Interviewer: The target is a septal ring lytic transglycosylase RlpA family protein from Azospirillaceae: MRTILAVFAVLFATFQPSVAQESQSGTVQQQGEASYFRGGQDGNTKTATGEGVDPNGNTAASRDLPLGTEATVTNKETGQSTDVRINDRGPSRDDRVIDLSKKAAEDIGMEKTGTAPVTVEADPAKQKDPRTREALEQLGEKR

The starting antibody Fv, numbered sequentially along each chain, is: VH: QVQLQESGPGLVAPSQSLSITCTVSGFSLTDHSINWVRQPPGKGLEWLGMIDDDGDTSYNSALKSRLSISKDNSKSQVFLKMNSLHTDDTARYYCARSRGGFFGYWGQGTTVTVSS VL: DIVLTQSPASLSASVGETVTITCRASGNVRSRFAWYQQKQGKSPQLLVYYADTLADGVPSRFSGSGSGTQYSLKINSLQPDDFGSYYCQHKNDDIFTFGGGTKLEIK

Co-folded model of the target and the binder:
């Protein structure tokens, strides 16, 4: 007399978050801290595009976004957004994703705090330069 | 692909020093900070300290007098040293790389037992 | 120093339920806040950072919320593989603090 016990094995799927930024809408997104430059710092420094540093421009520095990228920066504390063009590299701190002009920082209400938690969004479809669009698409595909 | 791997002594006697090495790949230590975290058996996570891309360090204030973090950028290695060990220092030790300033990449951890 | 008070310390729930884990900071942490999942015997994994942003590959049934001193992690439609421990974390510059953790057990 043999009793057969059917053992029902429940397979649990493991959750493993990806470390890569996934933007399946085509938009590249970055999360982190924003800082800003106030002018007069470092004197007459040129940006990575060869422009003069201009605290009153609609510009920013990024480590990863292609130069020439048009991006939207949203301050998560105020809900305010502004558009910037990436014309420089940096910032170097790895918790910072963008270094804004003073004007851009004022537009999103971070002037008095000095830093803010932000979302940076860059949509390849909104880029005027085809080379910038292609570079941004490649960045989004690398995950 | 970002990878981190801890290597440590396993068993250490009380009052001695602990040394753990975090070996990294897929990124440069000149571009990223590394954080150390420990977890005693059956307990929660405790942040120990970090070393940034420039080599500047910060530490958990309760442990600061016993901790030292250093790195060798050319070898892709980060070092944790803890002096004057107690049995309470028995834990799994992790290194982690930041993402957006939080810990997006973790090693598997290495267990250190402090016992006579 | 900011102290994080995480609650509940343990929680049992059935598959398909919605659960919420909360974390209270002793001062305003300005959304510099993260949530981690740790399955038994595994390394922690980032779920949410900057209060409400999901890490890559995290299912949309997870969500973070909160501001100021109070933050929450919500898990909708709980799955069998969601059991484990959950930790909140804040950062202030280069100083980090974890909450005490929540053990989530599936009934």
């Amino acid at each position: 007399m043999r009793t057969i016990l059917a053992v029902f094995a429940v397979l649990f799927a493991t959750f493993q978050p990806s470390v890569a930024q996934e933007s399946q809408s085509g938009t590249v997104q970055q999360q982190g801290e924003a800082s800003y430059f106030r002018g007069g710092q470092d004197g007459n420094t040129k940006t990575a595009t060869g422009e003069g540093v201009d605290p009153n421009g609609n510009t920013a520095a990024s480590r990863d976004l292609p130069l020439g990228t048009e991006a939207t920066v949203t301050n998560k504390e105020t809900g305010q957004s502004t558009d910037v063009r990436i014309n420089d590299r940096g910032p170097s701190r790895d918790d910072r994703v963008i270094d804004l002009s003073k004007k851009a920082a004022e537009d999103i209400g971070m002037e008095k705090t000095g830093t803010a938690p932000v979302t940076v969004e860059a949509d390849p479809a909104k880029q005027k330069d085809p080379r910038t669009r292609e570079a941004l698409e490649q960045l989004g595909e690398k995950r | 692909q970002v990878q981190l791997q801890e290597s440590g002594p396993g068993l250490v006697a009380p009052s001695q020093s602990l040394s753990i090495t975090c070996t990294v790949s897929g990124f440069s230590l000149t571009d990223h900070s590394i954080n150390w975290v420990r977890q005693p058996p059956g307990k929660g996570l405790e942040w120990l300290g970090m070393i940034d891309d420039d080599g500047d360090t910060s530490y958990n204030s309760a442990l600061k007098s016993r901790l030292s973090i250093s790195k060798d950028n050319s070898k892709s290695q980060v070092f944790l040293k803890m002096n004057s060990l107690h049995t309470d220092d028995t834990a799994r030790y992790y290194c982690a790389r930041s993402r957006g300033g939080f810990f997006g990449y973790w090693g598997q951890g290495t267990t250190v037992t402090v016992s006579s | 120093d900011i102290v994080l008070t995480q609650s509940p310390a343990s929680l049992s729930a059935s598959v398909g339920e919605t659960v919420t884990i909360t974390c209270r900071a002793s001062g305003n942490v300005r959304s510099r806040f993260a949530w981690y999942q740790q399955k038994q015997g595994k390394s922690p994994q980032l779920l949410v950072y900057y209060a409400d942003t999901l890490a890559d590959g995290v299912p949309s049934r997870f969500s973070g919320s909160g501001s100021g001193t109070q933050y929450s992690l919500k898990i909708n439609s709980l799955q069998p593989d969601d059991f484990g421990s959950y930790y909140c974390q804040h950062k202030n510059d280069d100083i980090f603090t974890f909450g005490g953790g929540t053990k989530l057990e599936i009934k």

Designer: All the structures and binding outcomes here are computed predictions, not measurements.

Interviewer: Is VH D53N likely to hurt the interaction with the target?

Designer: No, it is predicted to help. In CDR-H2, the aspartate only grazes target S92, whereas asparagine hydrogen-bonds to that residue's backbone, and the pose shifts. The amide can donate a hydrogen bond and removes a negative charge from beside a loop carrying target D94 and D95, either of which may contribute. This variant becomes the template, the design the next edit builds on.

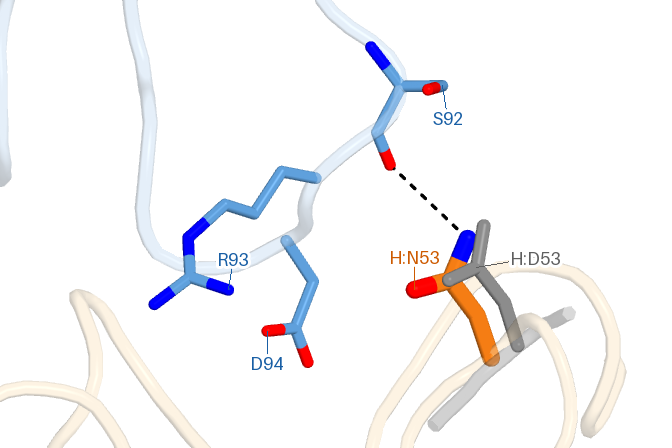
VH D53N beside target S92, R93 and D94, with the old side chain gray, the new one orange and target residues blue. Here and below, any dashes link polar atoms that lie close in one sampled model; the discussion ignores those that don't recur across predictions.

Interviewer: Does the VL D93G variant bind more tightly than the template?

Designer: No, predicted binding is essentially unchanged. This CDR-L3 aspartate merely brushes target R93, and glycine makes no lasting contact. VL K91 loses a salt bridge to target E33, rests against target D95 and comes near the like-charged target R93, with no evident net effect. The template stays.

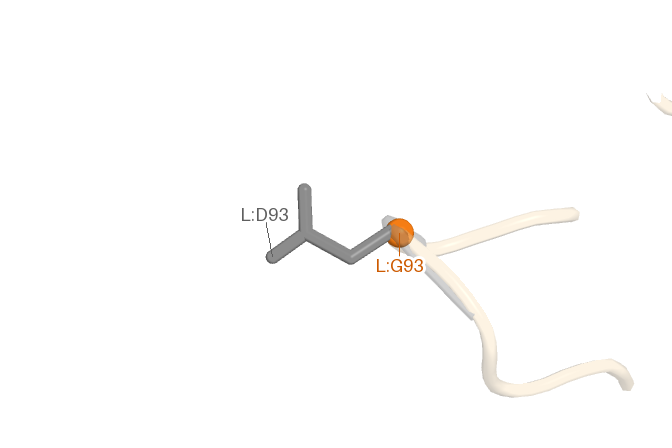
VL D93G, with the old binder laid onto the new pose and no target residue close enough to draw.

Interviewer: Would VL Y50E be a step backward?

Designer: Yes, predicted binding worsens greatly. This CDR-L2 tyrosine lies against target Q31, G32, E33, K76 and P117 and hydrogen-bonds to E33. With glutamate, no reliable pose emerges. Losing the broad ring and placing an acid near target E33 are plausible causes. The tyrosine stays.

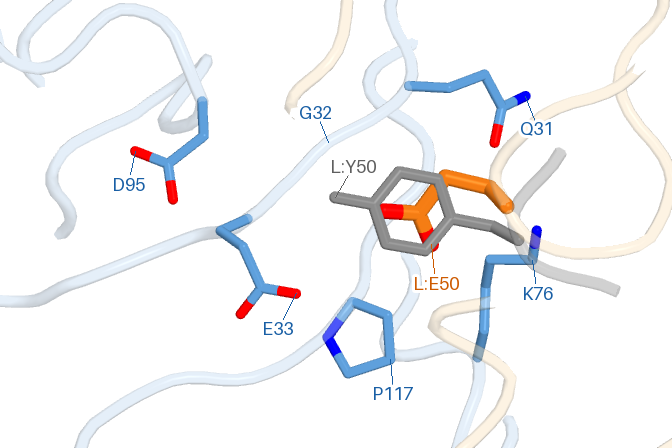
VL Y50E with target Q31, G32, E33, K76, D95 and P117.

Interviewer: How does VH G100T with VL R30E fare against the template?

Designer: It fares better in the prediction. In CDR-H3, glycine hardly reaches the target, while threonine packs against target Q31 and hydrogen-bonds to its backbone. In CDR-L1, glutamate gives up the arginine's salt bridge to target E77 and its contact with target T113, and sits against E77 despite their like charges. VL R32 also loses its bridge to E77 but packs against target E33. The threonine looks the likelier source of the gain, though the edits are not separated. Both enter the template.

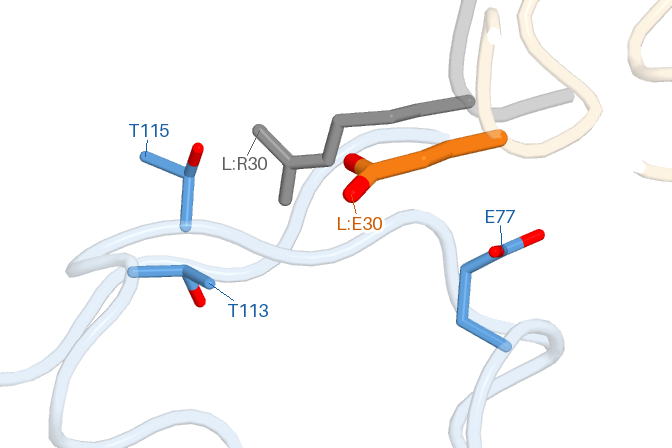
VL R30E with target E77, T113 and T115.

Interviewer: How would you rate VH H32K together with VL E30H?

Designer: Beneficial, according to the prediction. VL H30 still lies against target E77, but a hydrogen bond replaces the meeting of two acids. VH position 32, in CDR-H1, only skims target D94 as histidine or lysine. Relief of repulsion is a reasonable explanation, though the lysine's charge could also help near that acidic loop. Both edits are carried forward.

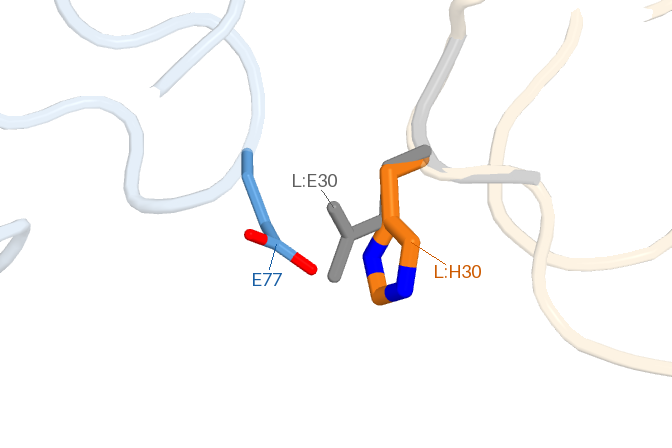
VL E30H with target E77.

Interviewer: Is VL K91E likely to hurt the interaction?

Designer: Yes, it is predicted to hurt badly. The CDR-L3 lysine forms a salt bridge with target D95. Glutamate loses it and ends up near target E33, so attraction apparently turns into repulsion. The template keeps its lysine.

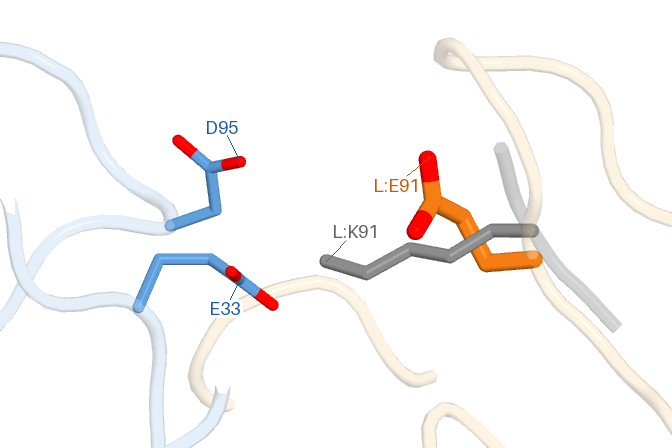
VL K91E with target E33 and D95.

Interviewer: Does VL Y49T bind more tightly than the template?

Designer: No, predicted binding is weaker. This framework tyrosine rests against target Q31, and the shorter threonine holds no steady contact. VH T100 also loses its hydrogen bond to the Q31 backbone, which suggests the ring helps seat both chains around that residue. The edit is dropped.

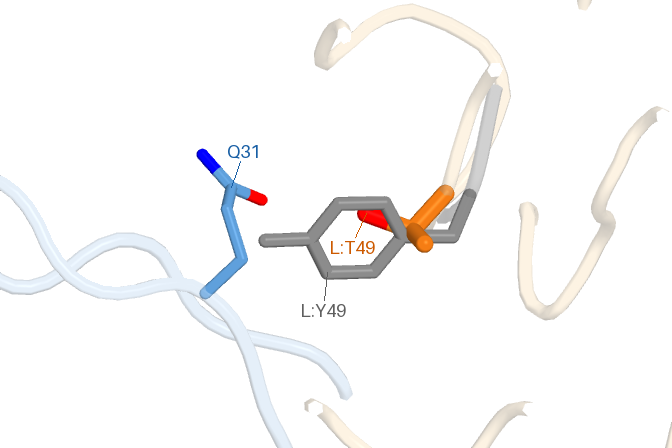
VL Y49T with target Q31.

Interviewer: Would VH D31K be a step backward?

Designer: No, in the prediction it is more like standing still. Either side chain at this CDR-H1 position has only a glancing contact with target D94. Reversing a charge probably matters little so far toward the edge of the interface. The template is unchanged.

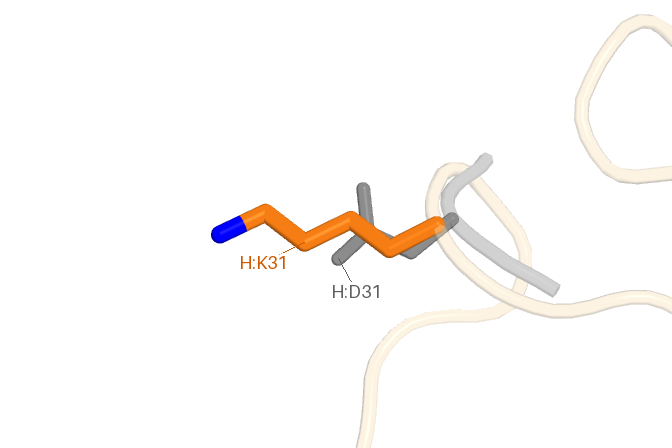
VH D31K, with no target residue close enough to draw.

Interviewer: How does VL R32K with VL D94E fare?

Designer: It is predicted to fare worse. The CDR-L1 lysine keeps the arginine's packing against target E33 and P117 and its salt bridge to E33, adding a hydrogen bond to target T115. The CDR-L3 glutamate keeps the bridge to target R93. New hydrogen bonds appear elsewhere, but VH T100 and VL T53 lose theirs to target Q31, and VL Y50 stops packing against it. That loosening may outweigh the gains, though neither edit can be singled out. Neither is kept.

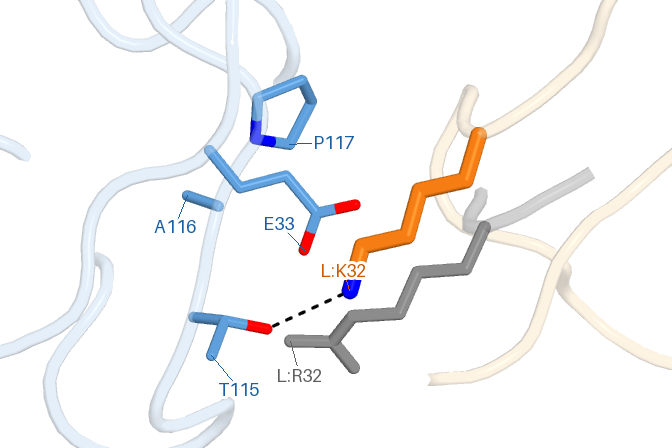
VL R32K with target E33, T115, A116 and P117.

Interviewer: How would you rate VH G101I together with VL N28K?

Designer: Very harmful, by the prediction. The CDR-H3 glycine grazes target D95 and the isoleucine grazes target E33, while the CDR-L1 lysine loses the asparagine's faint contact with target E77. The pose shifts, VH S98 loses its hydrogen bond to target D94, and VH T100 loses its bond to target Q31. A branched side chain may disturb a loop that needs glycine, but the pairing leaves that uncertain. The template stays.

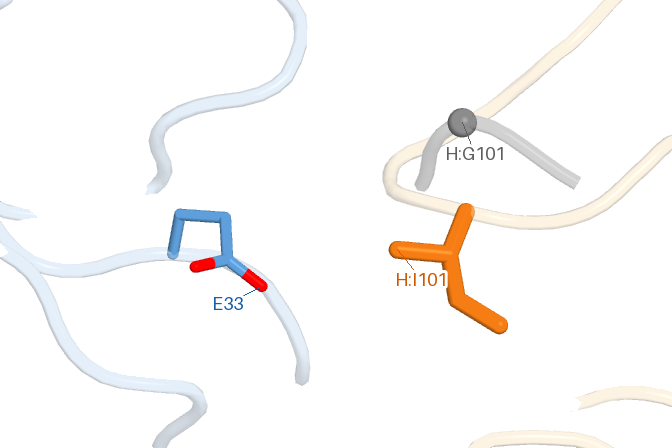
VH G101I with target E33, the old binder laid onto the new pose.

Interviewer: Are VH K32Y and VH T100G together likely to hurt the interaction?

Designer: Yes, the prediction says they do. Tyrosine, like lysine, scarcely meets target D94. Returning to glycine removes both the packing against target Q31 and the hydrogen bond to its backbone. That fits a useful role for the threonine, although losing the lysine could contribute. Both edits are set aside.

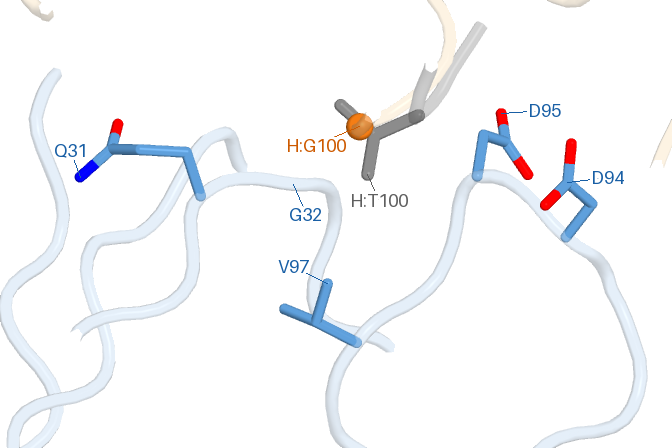
VH T100G with target Q31, G32, D94, D95 and V97.

Interviewer: Does VH S98R with VL T53S bind more tightly than the template?

Designer: No, it is predicted to bind more weakly. In CDR-H3, arginine replaces the serine's hydrogen bond to target D94 with salt bridges to target D94 and D95, but approaches the positive target R93. In CDR-L2, serine keeps the threonine's hydrogen bond to target Q31 without its packing. The pose shifts, VL K91 loses its bridge to D95, and VH T100 loses its bond to Q31. The new bridges may come at the expense of established contacts. Neither edit is kept.

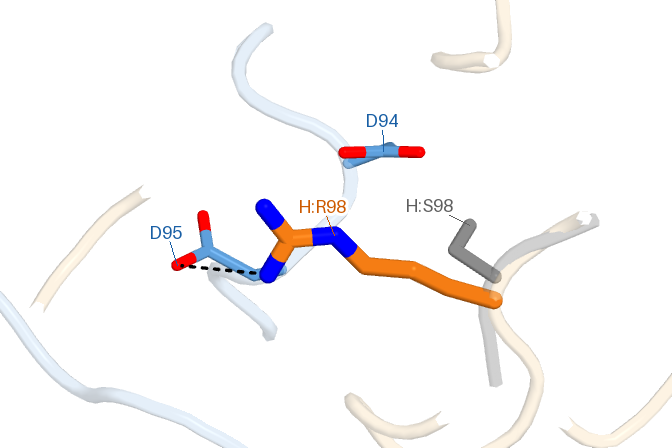
VH S98R with target D94 and D95, the old binder laid onto the new pose.

Interviewer: Would VL R32M be a step backward?

Designer: Yes, a large one in predicted binding. Methionine still packs against target E33 and P117 but cannot form the salt bridge. VL Y50 also loses its hydrogen bond to E33, and VH T100 and VL Y49 lose contacts with target Q31. Filling the space seems insufficient without the positive charge, so arginine remains.

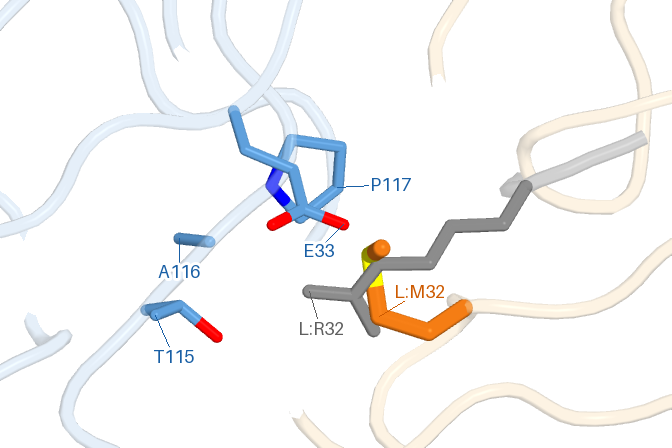
VL R32M with target E33, T115, A116 and P117.

Interviewer: How does VL Y50N fare against the template?

Designer: Far worse, in the prediction. The tyrosine's packing across target Q31, G32, E33 and P117 and its hydrogen bond to E33 give way to a complex with no dependable pose. Asparagine is neutral, so the earlier result with glutamate probably reflects more than repulsion: the ring itself seems to matter. The template stays.

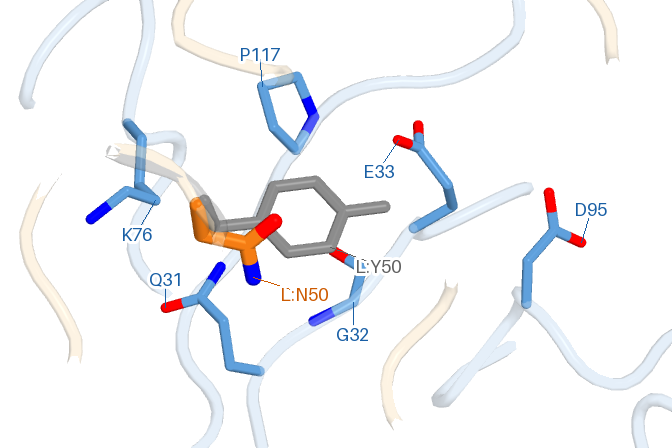
VL Y50N, laid onto the earlier design's pose, with target Q31, G32, E33, K76, D95 and P117.

Interviewer: How would you rate VH T100I together with VL Y50F?

Designer: Strongly harmful, as predicted. Isoleucine only brushes the target and loses the threonine's hydrogen bond to the target Q31 backbone. Phenylalanine preserves the ring's packing, and a backbone hydrogen bond to target K76 appears, but the bond to target E33 is gone. Each edit removes a hydroxyl, and either loss or both could be responsible. Neither goes forward.

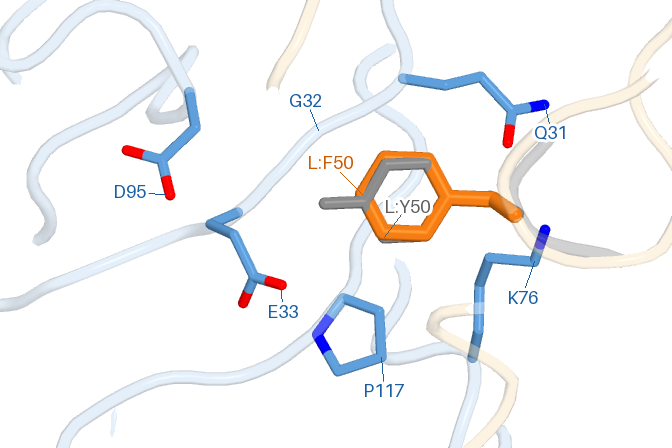
VL Y50F with target Q31, G32, E33, K76, D95 and P117.

Interviewer: Are VL Y49L and VL Y50H together likely to hurt the interaction?

Designer: Yes, severely, according to the prediction. Leucine loses the tyrosine's contact with target Q31. Histidine packs against Q31 and hydrogen-bonds to its backbone, with a backbone-mediated bond to target K76 as well, but no longer covers target G32, E33 and P117. VH T100 loses its bond to Q31 too. The smaller side chains apparently cannot span this surface, though their separate effects are unknown. The template stays.

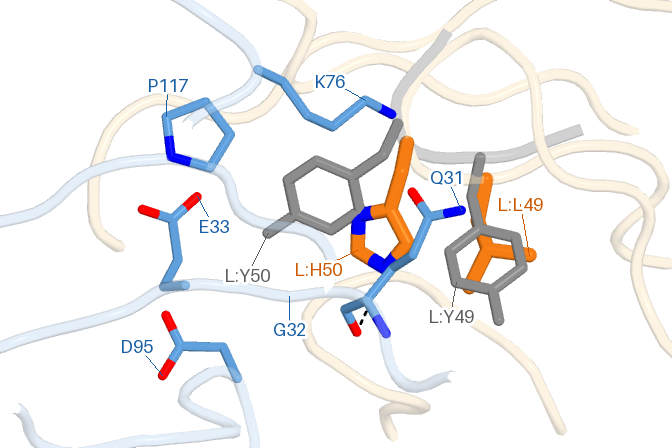
VL Y50H and VL Y49L with target Q31, G32, E33, K76, D95 and P117.

Interviewer: Which design comes out best overall?

Designer: The template from the fifth trial, carrying VH H32K, VH D53N, VH G100T and VL R30H. It has a confidently modelled interface and is predicted to bind far better than the start: VH: QVQLQESGPGLVAPSQSLSITCTVSGFSLTDKSINWVRQPPGKGLEWLGMIDNDGDTSYNSALKSRLSISKDNSKSQVFLKMNSLHTDDTARYYCARSRTGFFGYWGQGTTVTVSS VL: DIVLTQSPASLSASVGETVTITCRASGNVHSRFAWYQQKQGKSPQLLVYYADTLADGVPSRFSGSGSGTQYSLKINSLQPDDFGSYYCQHKNDDIFTFGGGTKLEIK

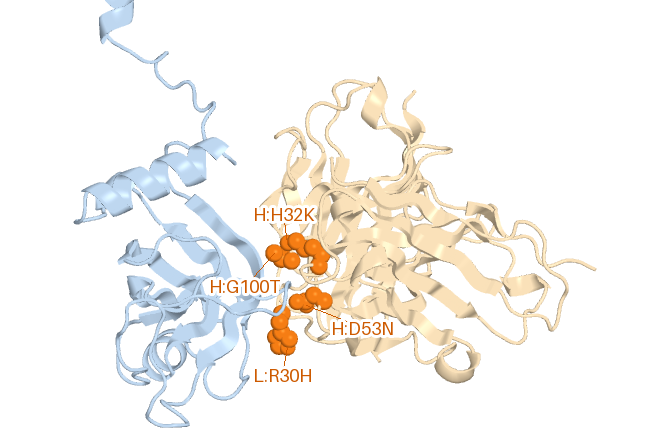
The whole final complex, with the target pale blue, the binder pale orange and side chains that differ from the start as orange spheres.

Interviewer: What does this target want from a binder?

Designer: On the strand surface formed by target Q31, G32, E33 and P117, the predictions favor tyrosines at VL 49 and 50 and arginine at VL 32, which together supply broad packing and polar partners for E33. Threonines at VH 100 and VL 53 suit target Q31, combining packing with hydrogen bonds.

Along the loop from target S92 to D95, they favor asparagine at VH 53 for the S92 backbone, small serines at VH 33 and 98 for D94, and lysine at VL 91 for D95. The best design also pairs VL D94 with target R93, VL D52 with target K76, and VL H30 with target E77.

They argue against replacing either tyrosine, removing the charge at VL 32 or putting an acid at VL 91. Less certainly, they disfavor bulk at VH 98 and 101. VH 31 and VL 93 appear tolerant, but new contacts elsewhere seem a poor trade when they loosen the hold on target Q31 and E33.